User: The target is a helix-turn-helix domain-containing protein from Streptomycetaceae: MSRAQLTGLAAPKHRKLATAQELADYCGVPLATVYQWSHRGGGPRMIKVGRHLRARWEDIERWLDEQAIDAA

The starting antibody Fv, numbered sequentially along each of its heavy (HC) and light (LC) chains, is: VH: EVQLVQSGAEVKKPGESLKISCKGSGYNFYVFLIGWVRQMPGKGLEWMGIIIPSLDETRYSPSFQGQVTISADKSITTAYLQWSSLKASDTAMYYCARINILIGSGAFDLWGQGTLVTVSS VL: DIVMTQTPLSSPVTLGQPASISCRSSQSLVYKKGKNVLSWLQQRPGQPPRLLIYEASNRFSGVPDRFSGSGAGTDFTLKISRVEAEDVGVYYCMQNLELPKTFGGGTKVEIK

Folding the sequences together gives this model.
């Protein structure tokens, strides 16, 4: 596998993971709400990277679409 | 400031077309739905329909299906309500309102100021 | 369609006295996690509606604590503990359990 194949991945760094604060800002909710989602459920799929809570942007968007359909 | 600002009052004749607007500002437009509500003079509230701007999907009340078109332009955070041929019975106040998809289980938590549409010969 | 019935149609109230408004739905409004998908709106004369209560009992941000909502299933109540002059207007319940979304007929609160 060449270096070109490894580096040819789509610009993943700004598309991969949101911090808890970025998720809160994007959704217009307090950061505490994001931590409640992690603790009690009810938010997008989240993962821990070390001690930090993260979410994939594609999981956030999928979850938002589900919430929008449910709210309609 | 978080707000929905609607286009100004309209005076029209039967048979004319009309497109009124509802611009959202101060919030993430994509985590809200936009609904349209009619209030005829001296009457209650009637739900006309709703748009999911992120999916470009609409849902209409059966009473308004085929009577109006609801649309959105995400690039300017604006929703629209339009008629191809107005009737005198379309004379009413028209409100847009948003639903936060994350709280309130479908409650309209912010309302536009209203657009008065008068249709008379 | 879910029919929303409000009573009374008109509620004249002495300043400082309580008011109580009833909303009954033609079917249960209970949804996921036991949430009742019922909201209360206030429309002051000449103004757009504003949200008071969501999910039957949750007061919206900035709404005075003299407003409270209660009830579940098909029967819901909005109470104003002490009516003030600024509370004059028409109050609507609304369901968002299913399409089409429907409003109650409204209750006019006025000072006598």
């Amino acid at each position: 596998m060449s270096r070109a194949q490894l580096t040819g991945l789509a610009a993943p760094k700004h598309r991969k993971l949101a911090t808890a604060q970025e998720l809160a800002d994007y959704c217009g909710v307090p950061l505490a709400t994001v931590y409640q989602w992690s603790h009690r459920g009810g938010g997008p799929r989240m993962i821990k990277v070390g001690r930090h809570l993260r979410a994939r942007w594609e999981d956030i968007e999928r979850w938002l679409d589900e919430q929008a359909i449910d709210a309609a | 400031e978080v707000q929905l600002v609607q286009s100004g009052a309209e005076v029209k004749k039967p048979g004319e077309s009309l497109k009124i607007s509802c611009k959202g500002s101060g919030y993430n437009f994509y985590v809200f739905l936009i609904g349209w509500v009619r209030q005829m003079p001296g009457k209650g509230l009637e739900w006309m329909g709703i748009i999911i701007p992120s999916l470009d999907e609409t849902r209409y009340s059966p009473s308004f299906q085929g009577q109006v078109t609801i649309s959105a332009d995400k690039s300017i955070t604006t929703a629209y309500l339009q008629w191809s041929s107005l009737k005198a019975s379309d004379t009413a106040m028209y409100y847009c309102a948003r639903i936060n998809i994350l709280i309130g289980s479908g409650a309209f938590d912010l309302w536009g100021q209203g657009t008065l549409v008068t249709v008379s010969s | 369609d879910i029919v929303m019935t409000q009573t009374p149609l008109s509620s004249p109230v002495t300043l400082g006295q309580p008011a109580s408004i009833s909303c009954r739905s033609s079917q249960s409004l209970v949804y996921k996690k036991g949430k009742n998908v019922l909201s209360w709106l206030q429309q002051r004369p000449g103004q757009p509606p504003r949200l008071l209560i969501y999910e039957a009992s949750n007061r919206f941000s900035g709404v005075p604590d003299r407003f409270s909502g209660s009830g579940a299933g098909t029967d819901f109540t909005l109470k104003i503990s002490r009516v003030e002059a600024e509370d004059v207007g028409v109050y609507y319940c609304m369901q968002n359990l299913e399409l089409p979304k429907t409003f109650g007929g409204g209750t006019k609160v006025e000072i006598k």

Reply: Every structure and outcome here is a computed prediction, not a measurement.

User: What happens with HC I to L at position 52 and G to L at position 106?

Reply: The pair is predicted to weaken binding greatly. HC I52 in CDR-H2 rests against target A68, I69 and A72, while HC G106 in CDR-H3 grazes target A71. The variant has no reliable pose, so contacts cannot assign blame. The start remains the incumbent.

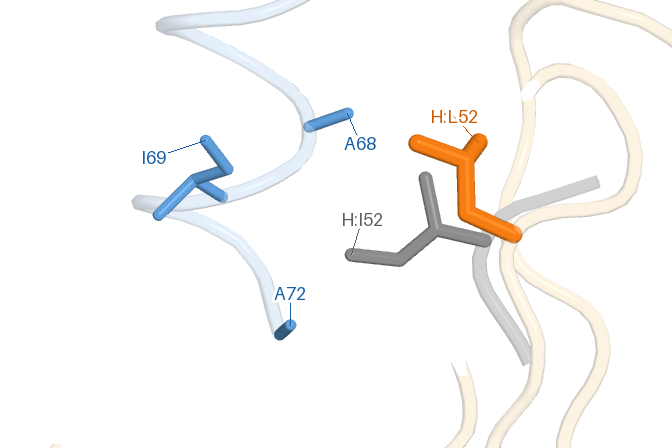
HC I to L at position 52, overlaid on the earlier pose by target A68, I69 and A72, with the old side chain gray, the new orange and the target blue. Each close-up shows one of several predicted models, with close polar atoms joined by dashes; the description keeps to bonds found in a majority of the models.

User: And HC V to Y at position 31?

Reply: This design is predicted to bind more weakly. In CDR-H1, tyrosine keeps valine's contact with target C27, adds target L64 and hydrogen-bonds to the target Y26 backbone. HC N28 loses its own bond to that backbone, which may offset the gains.

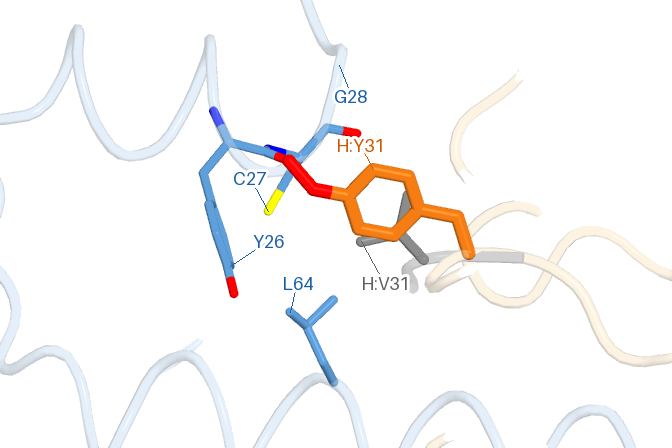
HC V to Y at position 31, with target Y26, C27 and L64.

User: What about HC L to F at position 102?

Reply: It is predicted to strengthen binding and becomes the incumbent. This CDR-H3 residue keeps target C27, W63 and L64, and trades target Q67 for V29 and W37. The aromatic ring probably fills this hydrophobic patch better, outweighing some packing lost elsewhere.

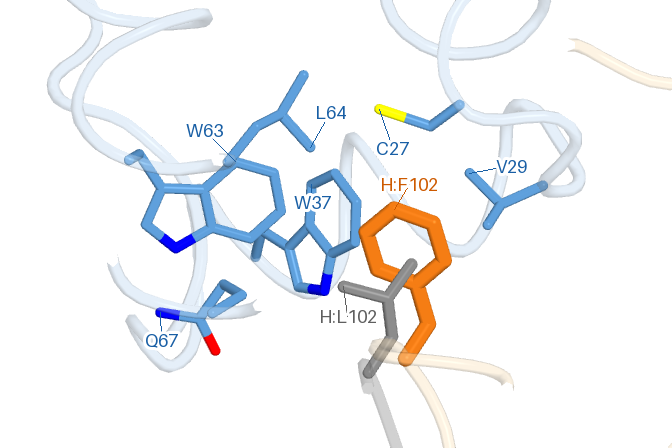
HC L to F at position 102, with target V29, W37 and W63.

User: HC Y to F at position 30, with I to Y at position 52?

Reply: Predicted binding is far weaker. In the incumbent, HC Y30 lies against target R3, L6 and T7, and HC I52 against target A68, I69 and A72. Tyrosine may be too bulky at 52, but the variant cannot be placed confidently.

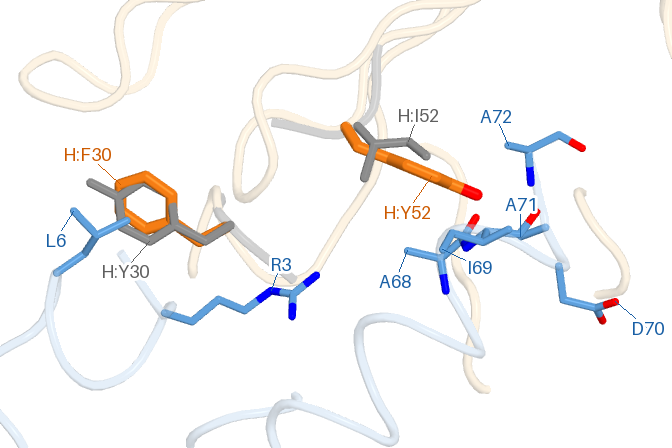
HC Y to F at position 30 and I to Y at position 52, overlaid on the earlier pose near target R3, A68 and A72.

User: Suppose HC V to Y at position 31 comes with LC L to V at position 99?

Reply: Together they are predicted to weaken binding. Either residue at HC 31 meets target Y26 and L64, and either at LC 99, in CDR-L3, only brushes target A72. The larger ring finds no new partner, and HC I52 loses target I69.

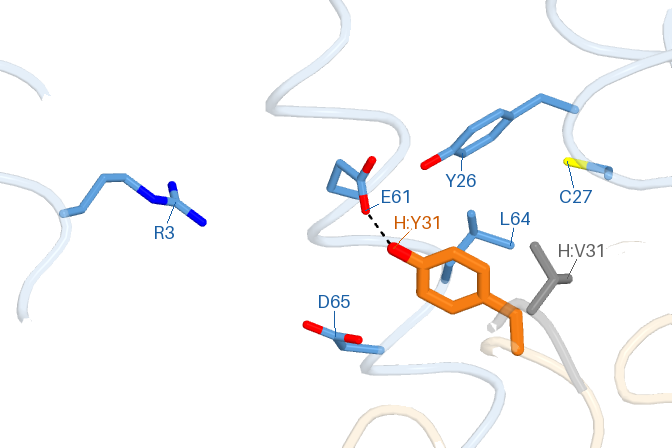
HC V to Y at position 31, with target Y26 and L64.

User: How do HC F to Y at position 32 and S to R at position 54 fare?

Reply: The design is predicted to bind much more tightly, and both mutations carry forward. Where phenylalanine hardly reaches target C27, HC Y32 packs against it and hydrogen-bonds to its backbone, plausibly through the added hydroxyl. At HC 54 in CDR-H2, serine's hydrogen bond to target R3 gives way to salt bridges with target E61 and D65, a bond to the E61 backbone, and packing against target L64 and A68. A long, positive side chain seems suited to this acidic helix face, though neither mutation is tested alone.

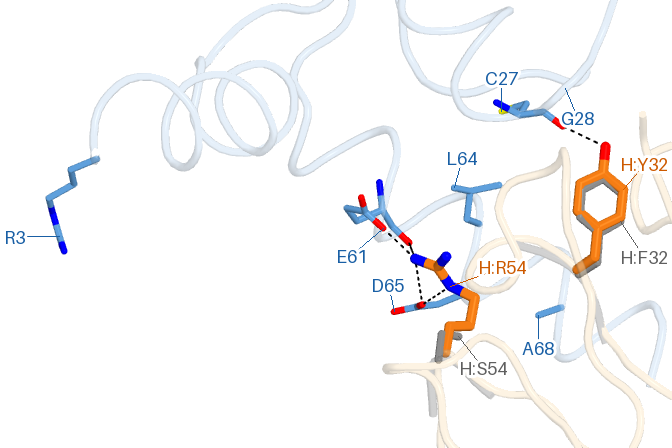
HC F to Y at position 32 and S to R at position 54, with target C27, E61 and D65.

User: HC N to W at position 28, plus R to V at position 54?

Reply: Much weaker binding is predicted, with no dependable pose. Valine cannot make arginine's salt bridges to target E61 and D65, and tryptophan may disrupt the bond from HC N28 to the target Y26 backbone. Either could matter.

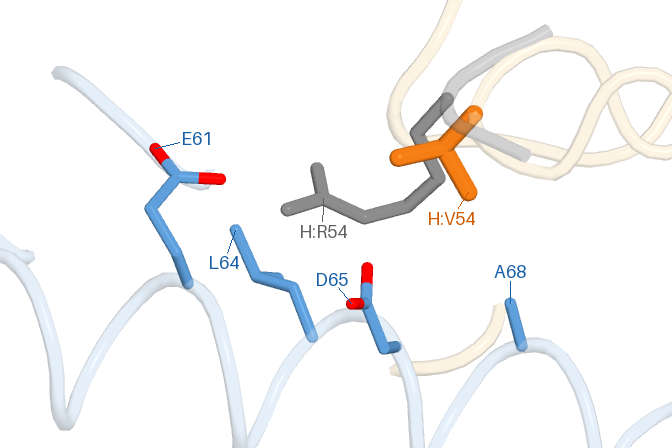
HC R to V at position 54, with target E61 and D65.

User: What of HC R to S at position 54 and S to P at position 105?

Reply: This design is predicted to bind more weakly. HC S54 merely skims target R3 and D65, without the salt bridges. HC P105 sits more closely against target A71 than serine does, apparently too little to compensate.

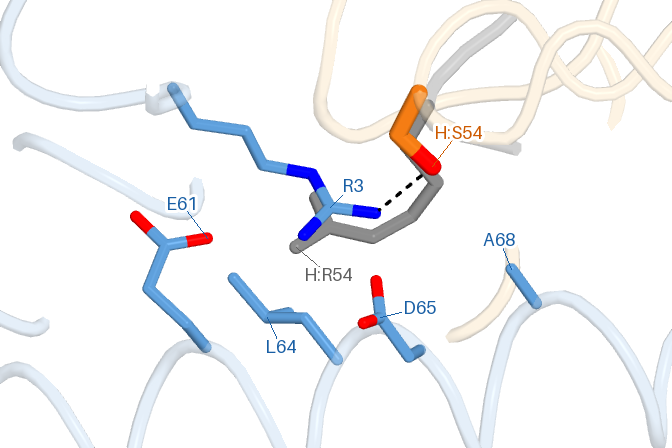
HC R to S at position 54, with target R3, E61 and D65.

User: And HC I to V at position 99 with I to P at position 101?

Reply: These CDR-H3 mutations are predicted to strengthen binding, giving a new incumbent. HC 99 still only grazes target A71, while HC 101 keeps target Q67 and loses A71. The contacts do not explain the gain, although proline might stiffen the loop in a useful shape.

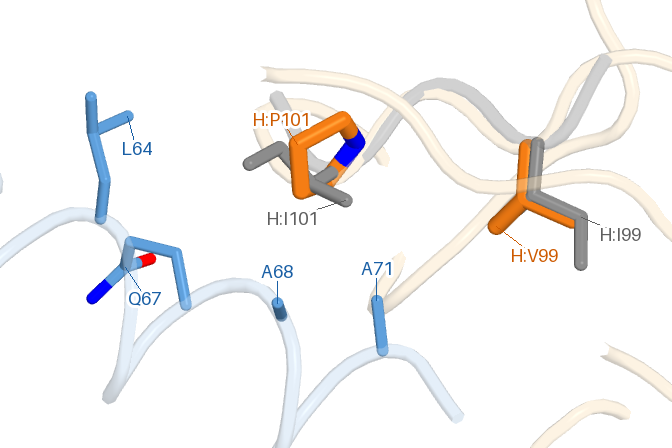
HC I to V at position 99 and I to P at position 101, with target Q67 and A71.

User: HC I to F at position 52 and P to Y at position 101?

Reply: They are predicted to weaken binding sharply. HC 52 shifts from target A72 to A68, and HC Y101 adds target A68 and A71 to Q67. Meanwhile, HC R54 and LC K101 lose their hydrogen bonds to the backbones of target E61 and A72, respectively. The added bulk may push these polar partners out of alignment.

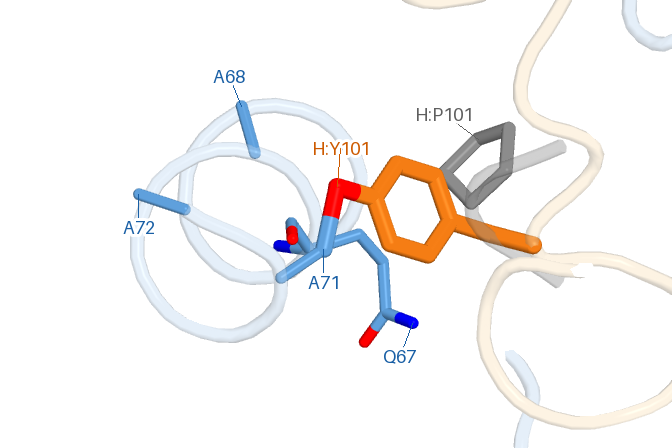
HC P to Y at position 101, with target Q67, A68 and A71.

User: What does HC F to Y at position 102 do?

Reply: The design is predicted to bind far more weakly. The ring keeps most of its partners but exchanges target V29 for Q67, and HC R54 loses target A68. Only a hydroxyl is added, so the likely cost is burying a polar group in a hydrophobic patch.

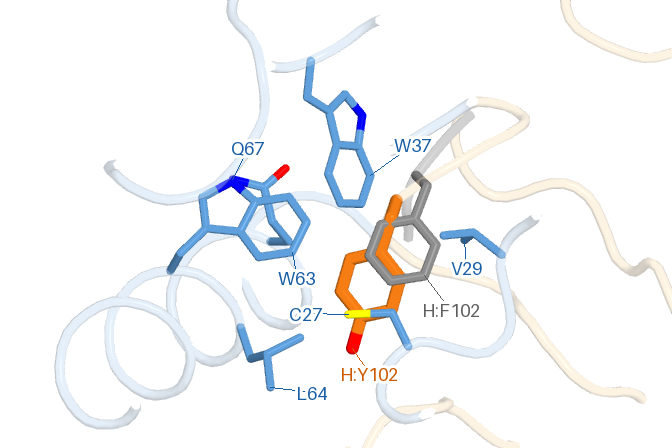
HC F to Y at position 102, with target V29, W37, W63 and Q67.

User: How about HC Y to R at position 30 and L to K at position 55?

Reply: Predicted binding is essentially unchanged, so the incumbent stays. HC 30 loses its contact with target R3, while HC 55 trades packing against target D65 and I69 for a salt bridge to D65. The gain and losses may cancel.

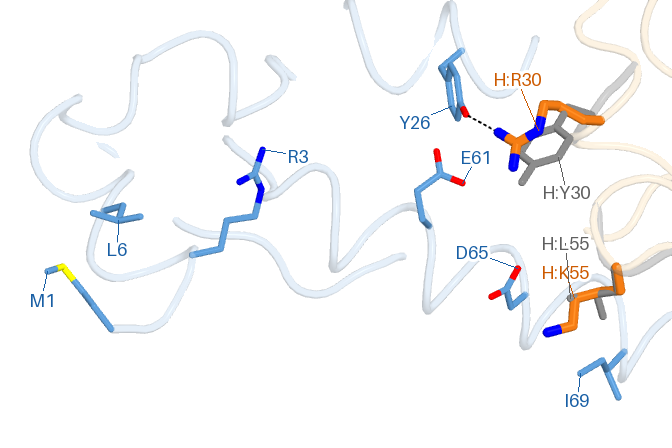
HC Y to R at position 30 and L to K at position 55, with target R3, D65 and I69.

User: HC R to I at position 54, alongside F to A at position 102?

Reply: This is predicted to weaken binding greatly, and no trustworthy pose emerges. Isoleucine lacks the charge for target E61 and D65, and alanine is too short to span target V29, W37 and W63, so two anchors probably go at once.

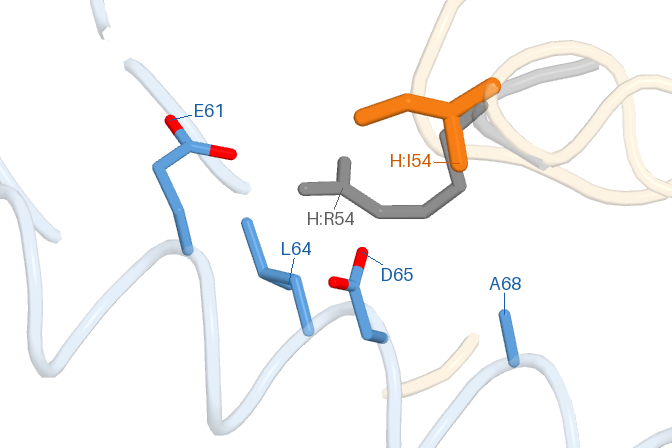
HC R to I at position 54, overlaid on the earlier pose by target E61 and D65.

User: And HC Y to T at position 32?

Reply: Weaker binding is predicted. Tyrosine's packing and backbone hydrogen bond at target C27 disappear, and threonine makes no lasting contact. It also has a hydroxyl, but presumably lacks the reach.

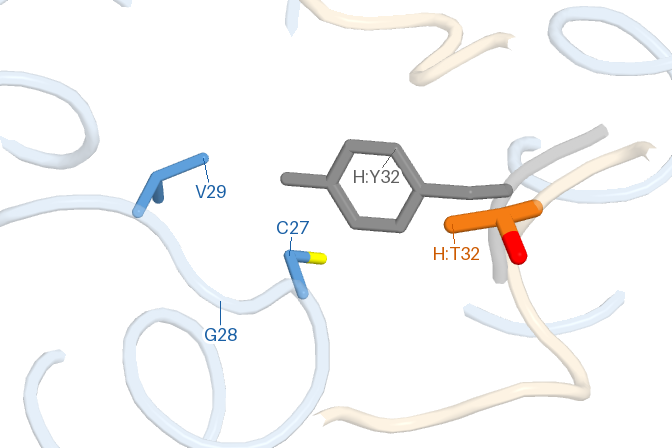
HC Y to T at position 32, with target C27, G28 and V29.

User: What follows from HC L to I at position 33 and F to V at position 102?

Reply: The design is predicted to bind more weakly. HC 33 keeps target A68 and swaps A72 for A71. HC V102 retains target W37 and W63 and gains Q67, but loses C27, V29 and L64, suggesting an underfilled patch. The bond to the target C27 backbone also passes from HC Y32 to HC N100.

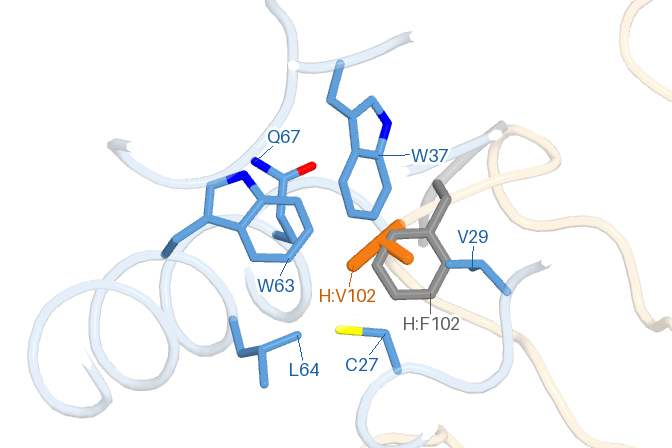
HC F to V at position 102, with target C27, V29, W37 and W63.

User: HC Y to I at position 30, with R to F at position 59?

Reply: The pair is predicted to weaken binding severely. In the incumbent, HC Y30 touches target R3, and HC R59 in CDR-H2 touches target A72. With no reliable pose for the variant, the cause stays unclear.

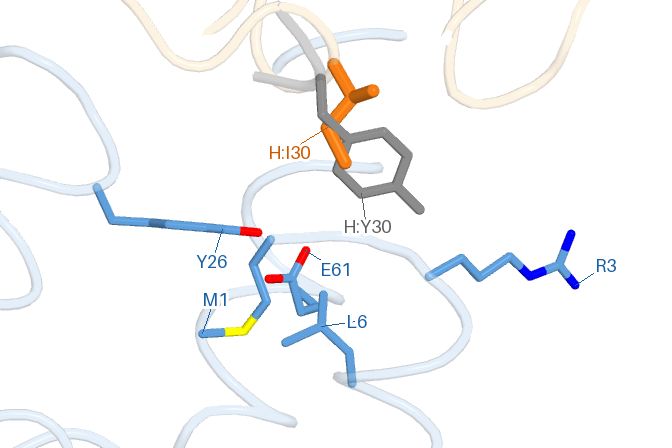
HC Y to I at position 30, overlaid on the earlier pose near target R3 and L6.

User: Which design is best overall, and what does this target want?

Reply: The best carries HC Y32, R54, V99, P101 and F102, and is predicted to bind much more tightly than the start, with a confidently modelled interface: VH: EVQLVQSGAEVKKPGESLKISCKGSGYNFYVYLIGWVRQMPGKGLEWMGIIIPRLDETRYSPSFQGQVTISADKSITTAYLQWSSLKASDTAMYYCARVNPFIGSGAFDLWGQGTLVTVSS VL: DIVMTQTPLSSPVTLGQPASISCRSSQSLVYKKGKNVLSWLQQRPGQPPRLLIYEASNRFSGVPDRFSGSGAGTDFTLKISRVEAEDVGVYYCMQNLELPKTFGGGTKVEIK

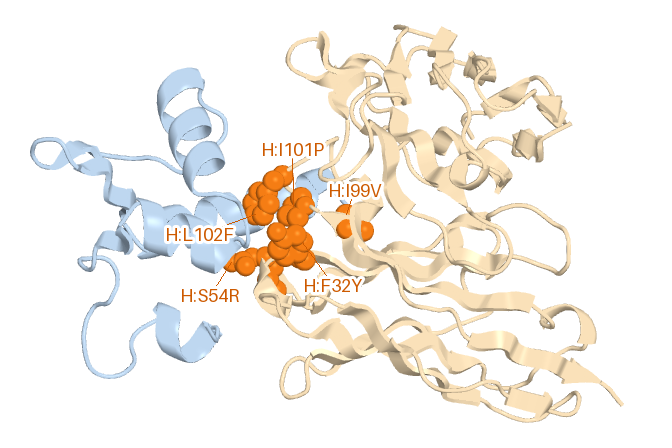
The whole final complex, with the target pale blue, the binder pale orange and side chains that differ from the start as orange spheres.

The predictions favor three main anchors: a nonpolar aromatic ring at HC 102 against target C27, V29, W37, W63 and L64; arginine at HC 54 for target E61 and D65; and tyrosine at HC 32 to reach the target C27 backbone. HC V99 and P101 are favored as a pair.

Around these, HC N28 bonds to the target Y26 backbone, LC Y31 and K32 offer a hydrogen bond and a salt bridge to target D70, and LC K101 bonds to the target A72 backbone. Aliphatic HC L33, I50 and I52 pack around that same alanine.

The predictions argue against tyrosine at HC 102 or HC 31 and threonine at HC 32. Shrinking HC 102, removing the charge at HC 54 and replacing HC I52 also look unfavorable, though that evidence comes only from paired mutations.